The target is Enterobactin synthase component D from Edwardsiella.

Target sequence: MRSSSGSIVPRVSRDGAEQGDDADFIQGVTWLSFPGYPGRIGACRFSLSRYRDEGAYQGIALPLSLQQAAPKRQAEFIAGRWVAHQVMTALGICDGVIARGADHAPQWPPGIAGSISHAAGMALCAAHPTSRRGGVGIDVETWLAPSRACTLQSAIAHPHELAALLGTAPASRLLITLLFSAKESLFKALYPEVKRWFDFHDAQMTAIDWRRRTFRLTLLTSLASDYPAGRCFHGQFLSDDEAVMTLIYC

Starting binder sequence: MKKLTDDDKKILLKLMRRVVYEGFESVFGKDKSEPGKELKKLLKELFKDKTPEEAKEAYFDNVDY

Modelled complex:
């Protein structure tokens, strides 16, 4: 399934005369809008080939624990925190650089719930004031190659889940990737409150609307008193030729 | 045997939460198919010598949320 515009985050067009290696590592922010989400969703593209290991980028510093990480991991961290900073600014948060906590999770400012993801040369952040209540999870994934989707299918989705969604049709790599991303978004949305690990088989996708780009996940196990088995979570997605992104606000 | 890419590592870390706590055979059973054998090999490569807490830290180090 493709997005209506052909790209989640448009690539910056360049003529062949652009000078030097001064092109930006990050190509600016794109704002996404998901009906019913009360916060802001920012996205950016970044170019690994233009990343320089200089310890910081536009006020976003690498923590000590990442200074020896591979350049790709460093670039993803910085791009994720850069777009998170853009989102904080858009929400009116002064000095909204998101540090890494002792558990390595993002340290959101008091009164803010948020989620970060990166893949496919993109970084995304969704965040909202907690006065609107509820958690948020965002996830972006490169479409799985056919062989990888086959290898991972049973870890992502139960056969009964797939039969309910597809009848006897085989699952496409696109559906498997969507399921993977949706369930990761659910984990991110719930983990800050439930503070326990739960798995892809602890929820099932019980509805997909490809035209409206929405889905529903249903818990198969009780995670906490507010999150009993049978509770449903609604999510939304966008996609293009390279990737799918999902968002769950609950 | 093919080396894990950074993208493979992130995917497997997202998938591994249950395996770390329940054990490999409990989650995947005795899947003898070629996809099942490949998945077992990739997971063994990623999680050899890791404790559950080390696996959790690896998740947060590579997968922001």
């Amino acid at each position: 399934m493709r997005s209506s515009s052909g790209s989640i985050v448009p690539r910056v067009s360049r003529d062949g005369a652009e000078q030097g290696d001064d092109a930006d590592f990050i190509q600016g922010v794109t704002w996404l809008s998901f009906p019913g989400y009360p916060g802001r969703i920012g996205a950016c593209r970044f170019s690994l080939s233009r990343y320089r290991d200089e310890g910081a980028y536009q006020g976003i510093a690498l923590p000590l624990s990442l200074q020896q990480a591979a350049p790709k991991r460093q670039a993803e961290f910085i791009a994720g925190r850069w777009v998170a900073h853009q989102v904080m600014t858009a929400l009116g948060i002064c000095d909204g650089v998101i540090a890494r906590g002792a558990d390595h999770a993002p340290q959101w400012p008091p009164g803010i719930a948020g989620s970060i993801s990166h893949a496919a040369g993109m970084a995304l952040c969704a965040a909202h004031p907690t006065s609107r209540r509820g958690g948020v999870g965002i996830d972006v994934e490169t479409w799985l190659a056919p062989s990888r989707a086959c290898t991972l299918q049973s870890a992502i989705a139960h056969p009964h889940e797939l039969a309910a969604l597809l009848g006897t049709a085989p699952a496409s790599r696109l559906l498997i990737t969507l399921l993977f991303s949706a369930k990761e978004s659910l984990f991110k949305a719930l983990y800050p409150e439930v503070k326990r690990w739960f798995d892809f088989h602890d929820a099932q996708m019980t509805a997909i609307d490809w035209r409206r780009r929405t889905f529903r996940l249903t818990l198969l196990t009780s995670l906490a008193s507010d999150y009993p088995a049978g509770r449903c979570f609604h999510g939304q997605f966008l996609s293009d030729d390279e990737a799918v992104m999902t968002l769950i606000y609950c | 045997m093919k080396k894990l890419t950074d993208d493979d590592k992130k995917i497997l870390l997202k998938l591994m939460r249950r395996v770390v706590y329940e054990g490999f055979e409990s989650v995947f059973g005795k899947d003898k198919s070629e996809p099942g054998k490949e998945l077992k090999k990739l997971l063994k490569e990623l999680f050899k010598d890791k404790t559950p807490e080390e696996a959790k830290e690896a998740y947060f180090d590579n997968v922001d949320y």

All structures and binding outcomes here are computed predictions, and none has been measured in an experiment.

## Mutant 1

With p.Asp6Glu, p.Lys14His and p.Leu15Val, the binder is inferior by the score to the starting design, which remains the running best. The mutant cannot be placed reliably on the target. Before the edits, Lys14 in the binder's first helix forms salt bridges with target Asp139 and Glu141, while binder Leu15 rests against target Leu152, Ala155, Phe180 and Phe200. A shorter, mostly neutral histidine probably cannot maintain those bridges, although no edit is tested alone.

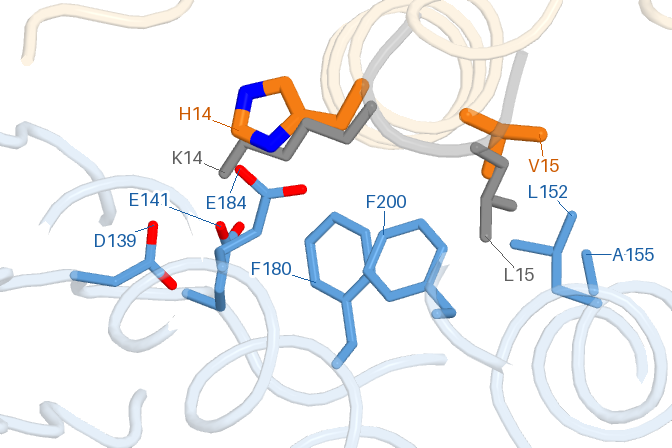
Edits p.Lys14His and p.Leu15Val, with old side chains in gray, new ones in orange and target residues, including Asp139, Glu141 and Phe180, in blue. The close-ups each come from a single predicted structure, whose polar contacts are dashed; some don't hold up in repeat predictions, and the text doesn't count them.

## Mutant 2

The fourth-helix edits p.Phe60Glu and p.Asp61Glu leave the score about level and are not kept. Binder Glu60 lies against target His104, as phenylalanine does, and adds a backbone hydrogen bond to target Arg100. Binder position 61 meanwhile loses its salt bridge to that arginine, so gain and loss may cancel.

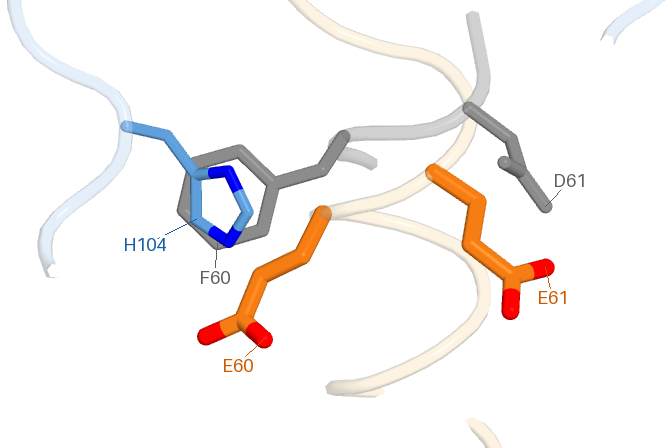
Edits p.Phe60Glu and p.Asp61Glu beside target His104, with the old binder overlaid on the new pose.

## Mutant 3

Pairing p.Leu15Val with p.Glu38Gln makes little difference to the score, and the starting design stays. The smaller binder Val15 reaches only target Phe180, while binder Gln38 preserves the hydrogen bond to target Thr151. Since valine is tolerated here and binder Asp6 only grazes the target, p.Lys14His becomes the likeliest cause of mutant 1's decline.

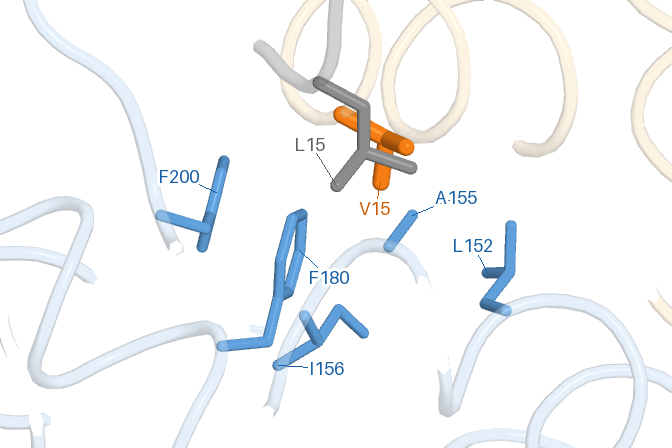
Edit p.Leu15Val among target Leu152, Ala155, Ile156, Phe180 and Phe200.

## Mutant 4

The mutant carrying p.Arg18Asn and p.Pro35Tyr is superior by the score and becomes the running best. Binder position 18 trades a salt bridge with target Asp199 for packing against target Phe198. In a binder loop, Pro35 touches target Cys150, whereas Tyr35 spreads across target Arg148, Thr151 and Leu152. The broad ring plausibly covers more surface, but either edit could supply the gain.

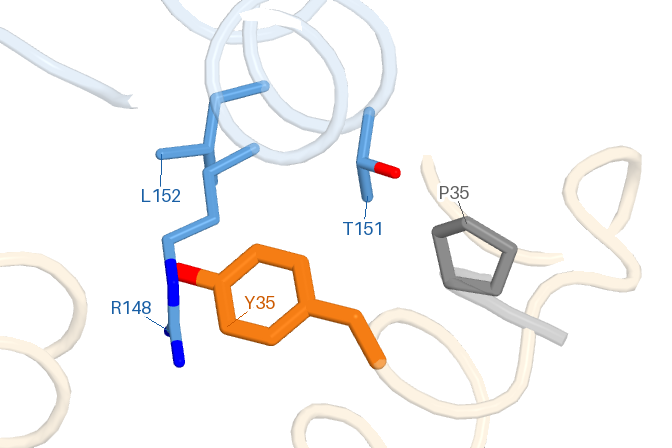
Edit p.Pro35Tyr near target Arg148, Thr151 and Leu152, with the old binder overlaid on the new pose.

## Mutant 5

Together, p.Lys14Arg, p.Tyr35Asp and p.Asp64Arg prove far inferior by the score and are discarded. No dependable complex emerges. Binder Asp64 normally pairs with target Arg73 and Arg81, so an arginine there would likely be repelled. Removing the binder's Tyr35 ring and reshaping its charged group at position 14 may add to the cost.

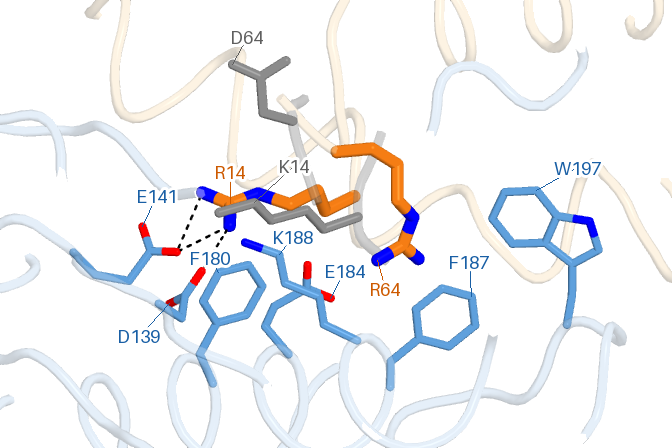
Edits p.Asp64Arg and p.Lys14Arg, with target residues including Asp139, Glu141 and Lys188.

## Mutant 6

Edits p.Leu15Trp and p.Tyr65Val give a mutant far inferior by the score, leaving the running best unchanged. Its position on the target is uncertain. Tryptophan may be too bulky for the space binder Leu15 fills beside target Phe180 and Phe200. Valine also offers much less surface than binder Tyr65, which meets target Ala105, Lys188, Tyr191 and Pro192.

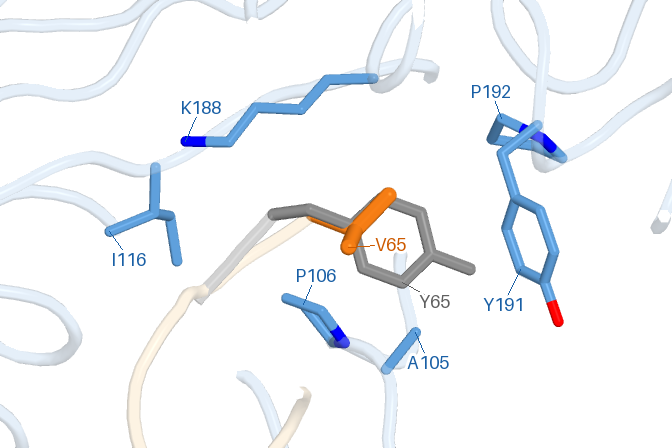
Edit p.Tyr65Val, with target residues including Ala105, Lys188, Tyr191 and Pro192.

## Mutant 7

By the score, p.Asp7His with p.Phe28Tyr is inferior, and neither edit is retained. Binder position 7 gives up its salt bridge with target Lys72 to lean on target Thr142, while binder position 28 shifts from target Leu152 to Ala155. Binder Asp31 and Ser33 also let go of target Thr151. The lost polar contacts may explain the decline.

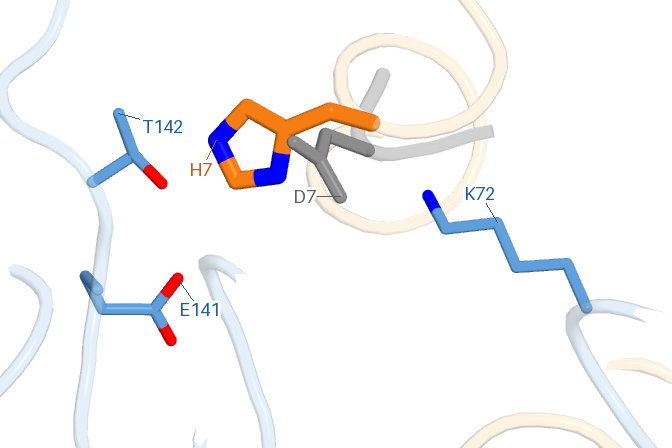
Edit p.Asp7His near target Lys72, Glu141 and Thr142.

## Mutant 8

Combining p.Met16Phe and p.Lys41Glu makes the design far superior by the score, and both carry forward. Neither original residue has a steady target contact. Binder Phe16 only brushes target Ala155, and binder Glu41 has no lasting partner, so direct contacts hardly explain the gain. The effect may be indirect, since binder Leu15 now also reaches target Leu152 and Ile156, and binder Tyr21 meets target Tyr191.

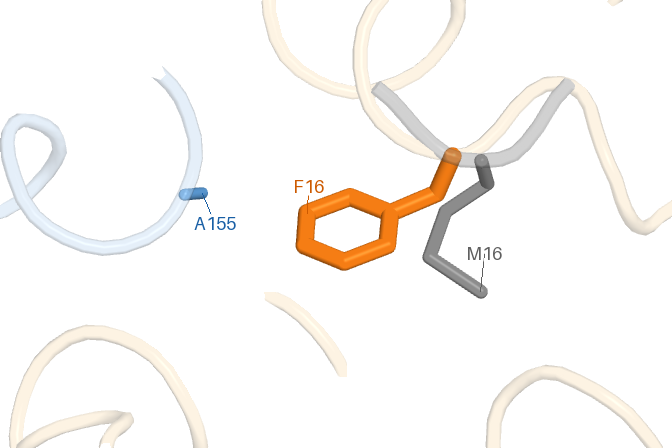
Edit p.Met16Phe beside target Ala155.

## Mutant 9

The set p.Asp8Asn, p.Glu38Leu, p.Leu39Val and p.Tyr65Arg is far inferior by the score and is dropped. Neutral binder Asn8 cannot keep the salt bridge to target Arg148, and binder Leu38 loses the hydrogen bond to target Thr151. Binder Arg65 settles by target His104, abandoning tyrosine's backbone hydrogen bond with target Ile116. Any of these losses could contribute.

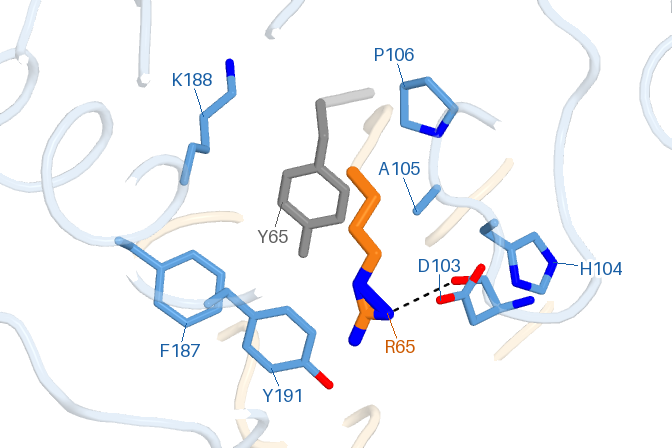
Edit p.Tyr65Arg, with target residues including Asp103, His104, Ala105 and Tyr191.

## Mutant 10

With p.Leu15His and p.Tyr65Phe, the result is far inferior by the score, so mutant 8 remains the running best. The prediction finds no convincing arrangement. Polar histidine probably suits the hydrophobic patch of target Leu152, Ile156, Phe180 and Phe200 poorly. Binder position 65 loses only a hydroxyl group, though that too could matter.

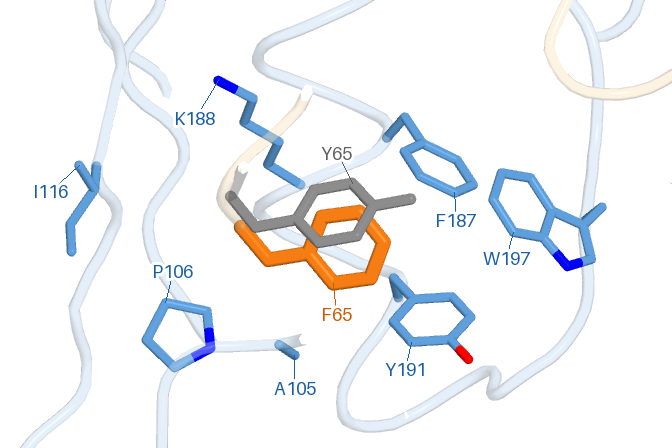
Edit p.Tyr65Phe, with target residues including Pro106, Ile116 and Lys188.

## Mutant 11

The score hardly moves with p.Asp7Glu and p.Tyr21Phe, and the running best stands. The longer binder Glu7 forms a salt bridge with target Lys72 but also approaches the negative target Glu76, perhaps offsetting the benefit. Binder position 21 loses target Tyr191 yet stays against target Trp197, a contact that appears not to need the hydroxyl.

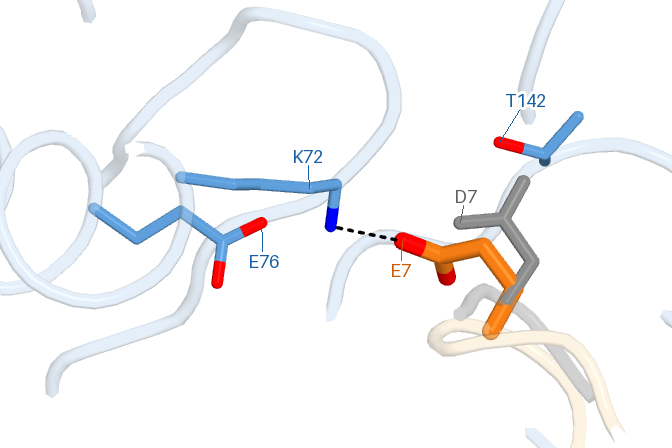
Edit p.Asp7Glu near target Lys72, Glu76 and Thr142.

## Mutant 12

A mutant bearing p.Asp7Glu, p.Lys10Arg, p.Asn18Lys and p.Tyr21Phe is superior by the score and takes over as the running best. Binder Lys10 pairs with target Glu76 and hydrogen-bonds to target His118, but sits near the positive target Lys72. Its replacement, Arg10, bridges to target Glu141 instead. Binder Lys18 rests on target Trp197, as asparagine does. Comparison with mutant 11 points to the edits at 10 or 18, possibly in concert with the others.

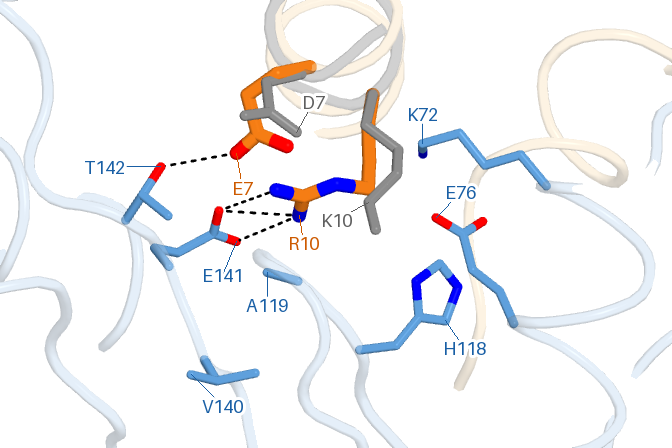
Edits p.Lys10Arg and p.Asp7Glu, with target residues including Lys72, Glu76, Glu141 and Thr142.

## Mutant 13

Edits p.Asp8Glu and p.Phe60Tyr roughly tie with the running best by the score and are left behind. Binder Glu8 retains the salt bridge with target Arg148, and binder Tyr60 still lies against target His104. Conserving both the charge and the ring probably explains the small effect.

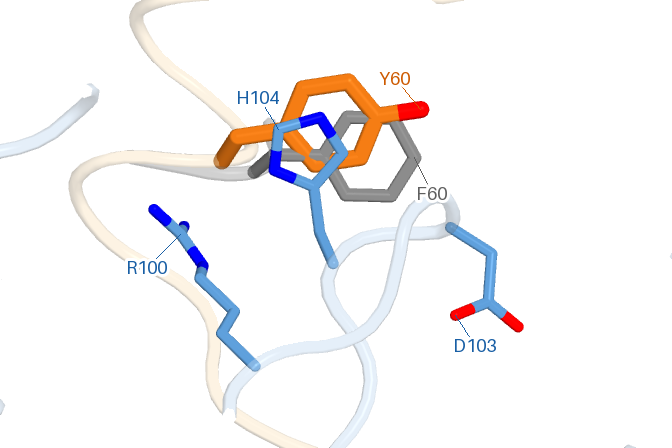
Edit p.Phe60Tyr near target Arg100, Asp103 and His104.

## Mutant 14

Introducing p.Leu12Met, p.Leu15Ala, p.Arg17Asn and p.Glu22Gln yields a design far inferior by the score, which is not kept. Binder Ala15 holds only target Phe180 from the patch that leucine covers. Binder Asn17 still reaches target Trp197 but lacks arginine's salt bridge to target Glu184 and its packing with target Phe187. Both shortened side chains are plausible causes.

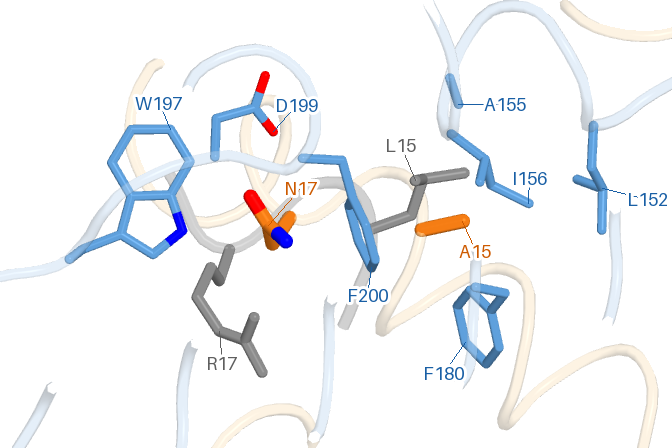
Edits p.Leu15Ala and p.Arg17Asn, with target residues including Phe180, Trp197 and Phe200.

## Mutant 15

The pair p.Glu7Asp and p.Tyr65Lys is about even by the score, so mutant 12 stays. Binder position 7 loses its hydrogen bond to target Thr142, while binder Asp6 gains a salt bridge with target Lys72. Binder Lys65 lies along target His104, Ala105 and Tyr191, suggesting that a long aliphatic chain can stand in for the ring in this setting.

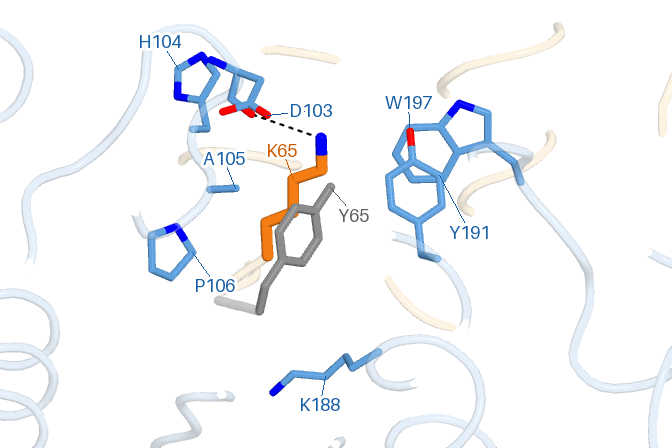
Edit p.Tyr65Lys, with target residues including His104, Ala105 and Tyr191.

## Mutant 16

With p.Val19Glu, p.Val20Ile and p.Gly23Asp, the design is superior by the score and becomes the running best. The contacts do not explain why. None of the original residues steadily touches the target, nor does binder Ile20 or Asp23. Binder Glu19 even approaches the like-charged target Asp199, and binder Arg10 loses its bridge to target Glu141.

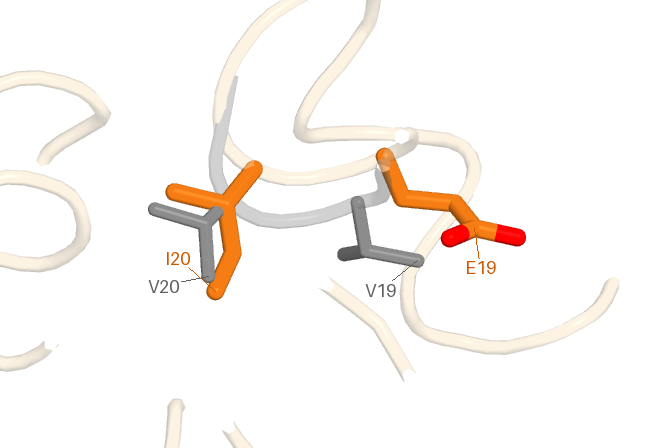
Edits p.Val19Glu and p.Val20Ile, with no target residue near enough to draw.

## Mutant 17

Edits p.Glu22Phe and p.Phe60Glu come out inferior by the score and are set aside. Binder position 22 still touches target Trp197, and binder position 60 keeps target Arg100 and His104, so the contacts offer no clear cause. The tolerance of Glu60 in mutant 2 casts suspicion on Phe22, although the surrounding sequence differs.

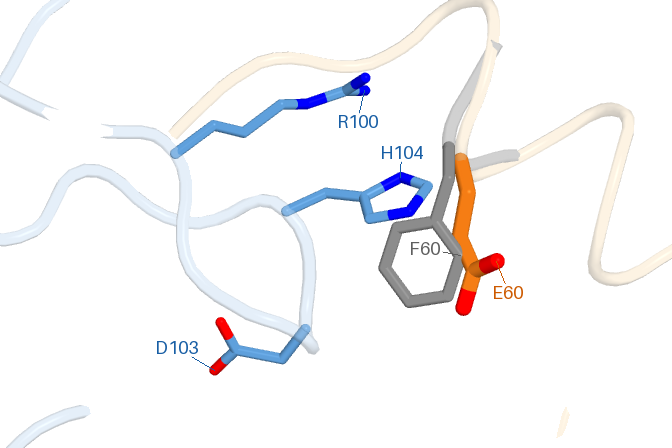
Edit p.Phe60Glu near target Arg100, Asp103 and His104.

## Mutant 18

The score is essentially unchanged by p.Glu7Asp and p.Glu34Lys, and neither is adopted. Binder Glu7 has no steady partner, and Asp7 merely skims target Thr142. Binder Lys34 touches target Ser154 more lightly than glutamate does. Both positions seem peripheral in this design.

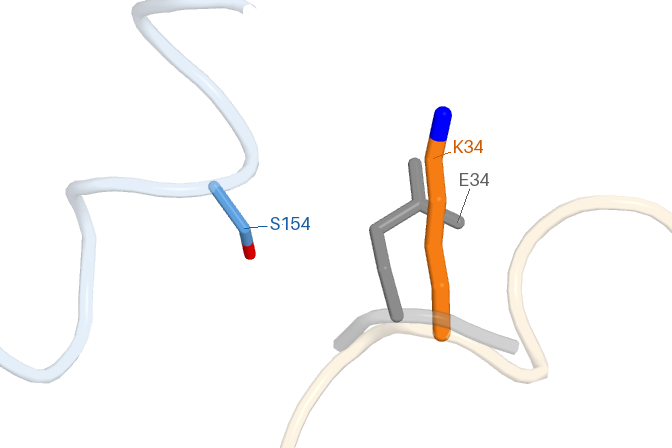
Edit p.Glu34Lys beside target Ser154.

## What the target wants from a binder

Mutant 16 is the overall best, far superior by the score to the starting design and with a confidently predicted interface. It accumulates the edits of mutants 4, 8, 12 and 16.

Final binder sequence: MKKLTDEDKRILLKLFRKEIFEDFESVFGKDKSEYGKELKELLKELFKDKTPEEAKEAYFDNVDY

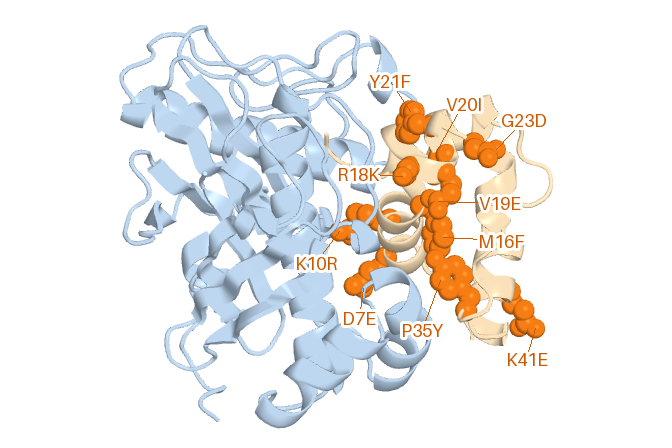
The final complex, with the target in pale blue, the binder in pale orange and side chains that differ from the start as orange spheres.

The predictions favor a first helix that combines matched charges with hydrophobic packing. On the binder, that means an acid at 8 for target Arg148, lysine at 14 for target Asp139 and Glu141, and arginine at 17 for target Glu184. It also means medium-sized aliphatic side chains at 11 and 15 against target Phe180, and an aromatic ring at 21 against target Trp197.

Elsewhere, the favored binders keep a hydrogen-bonding residue at 38 for target Thr151, aspartate at 64 near target His118, and tyrosine or lysine at 65 near target Ala105 and Tyr191. Binder positions 60 and 61 make backbone hydrogen bonds and appear more permissive. Binder Phe16 and Tyr35 accompany gains, as do edits with no steady target contact, though none is tested alone.

The predictions argue against replacing binder Lys14, putting a tiny, bulky or polar residue at 15, removing the charges at 8 and 17, or reversing the charge at 64. Each of these cautions is inferred from mutants that carry several edits at once.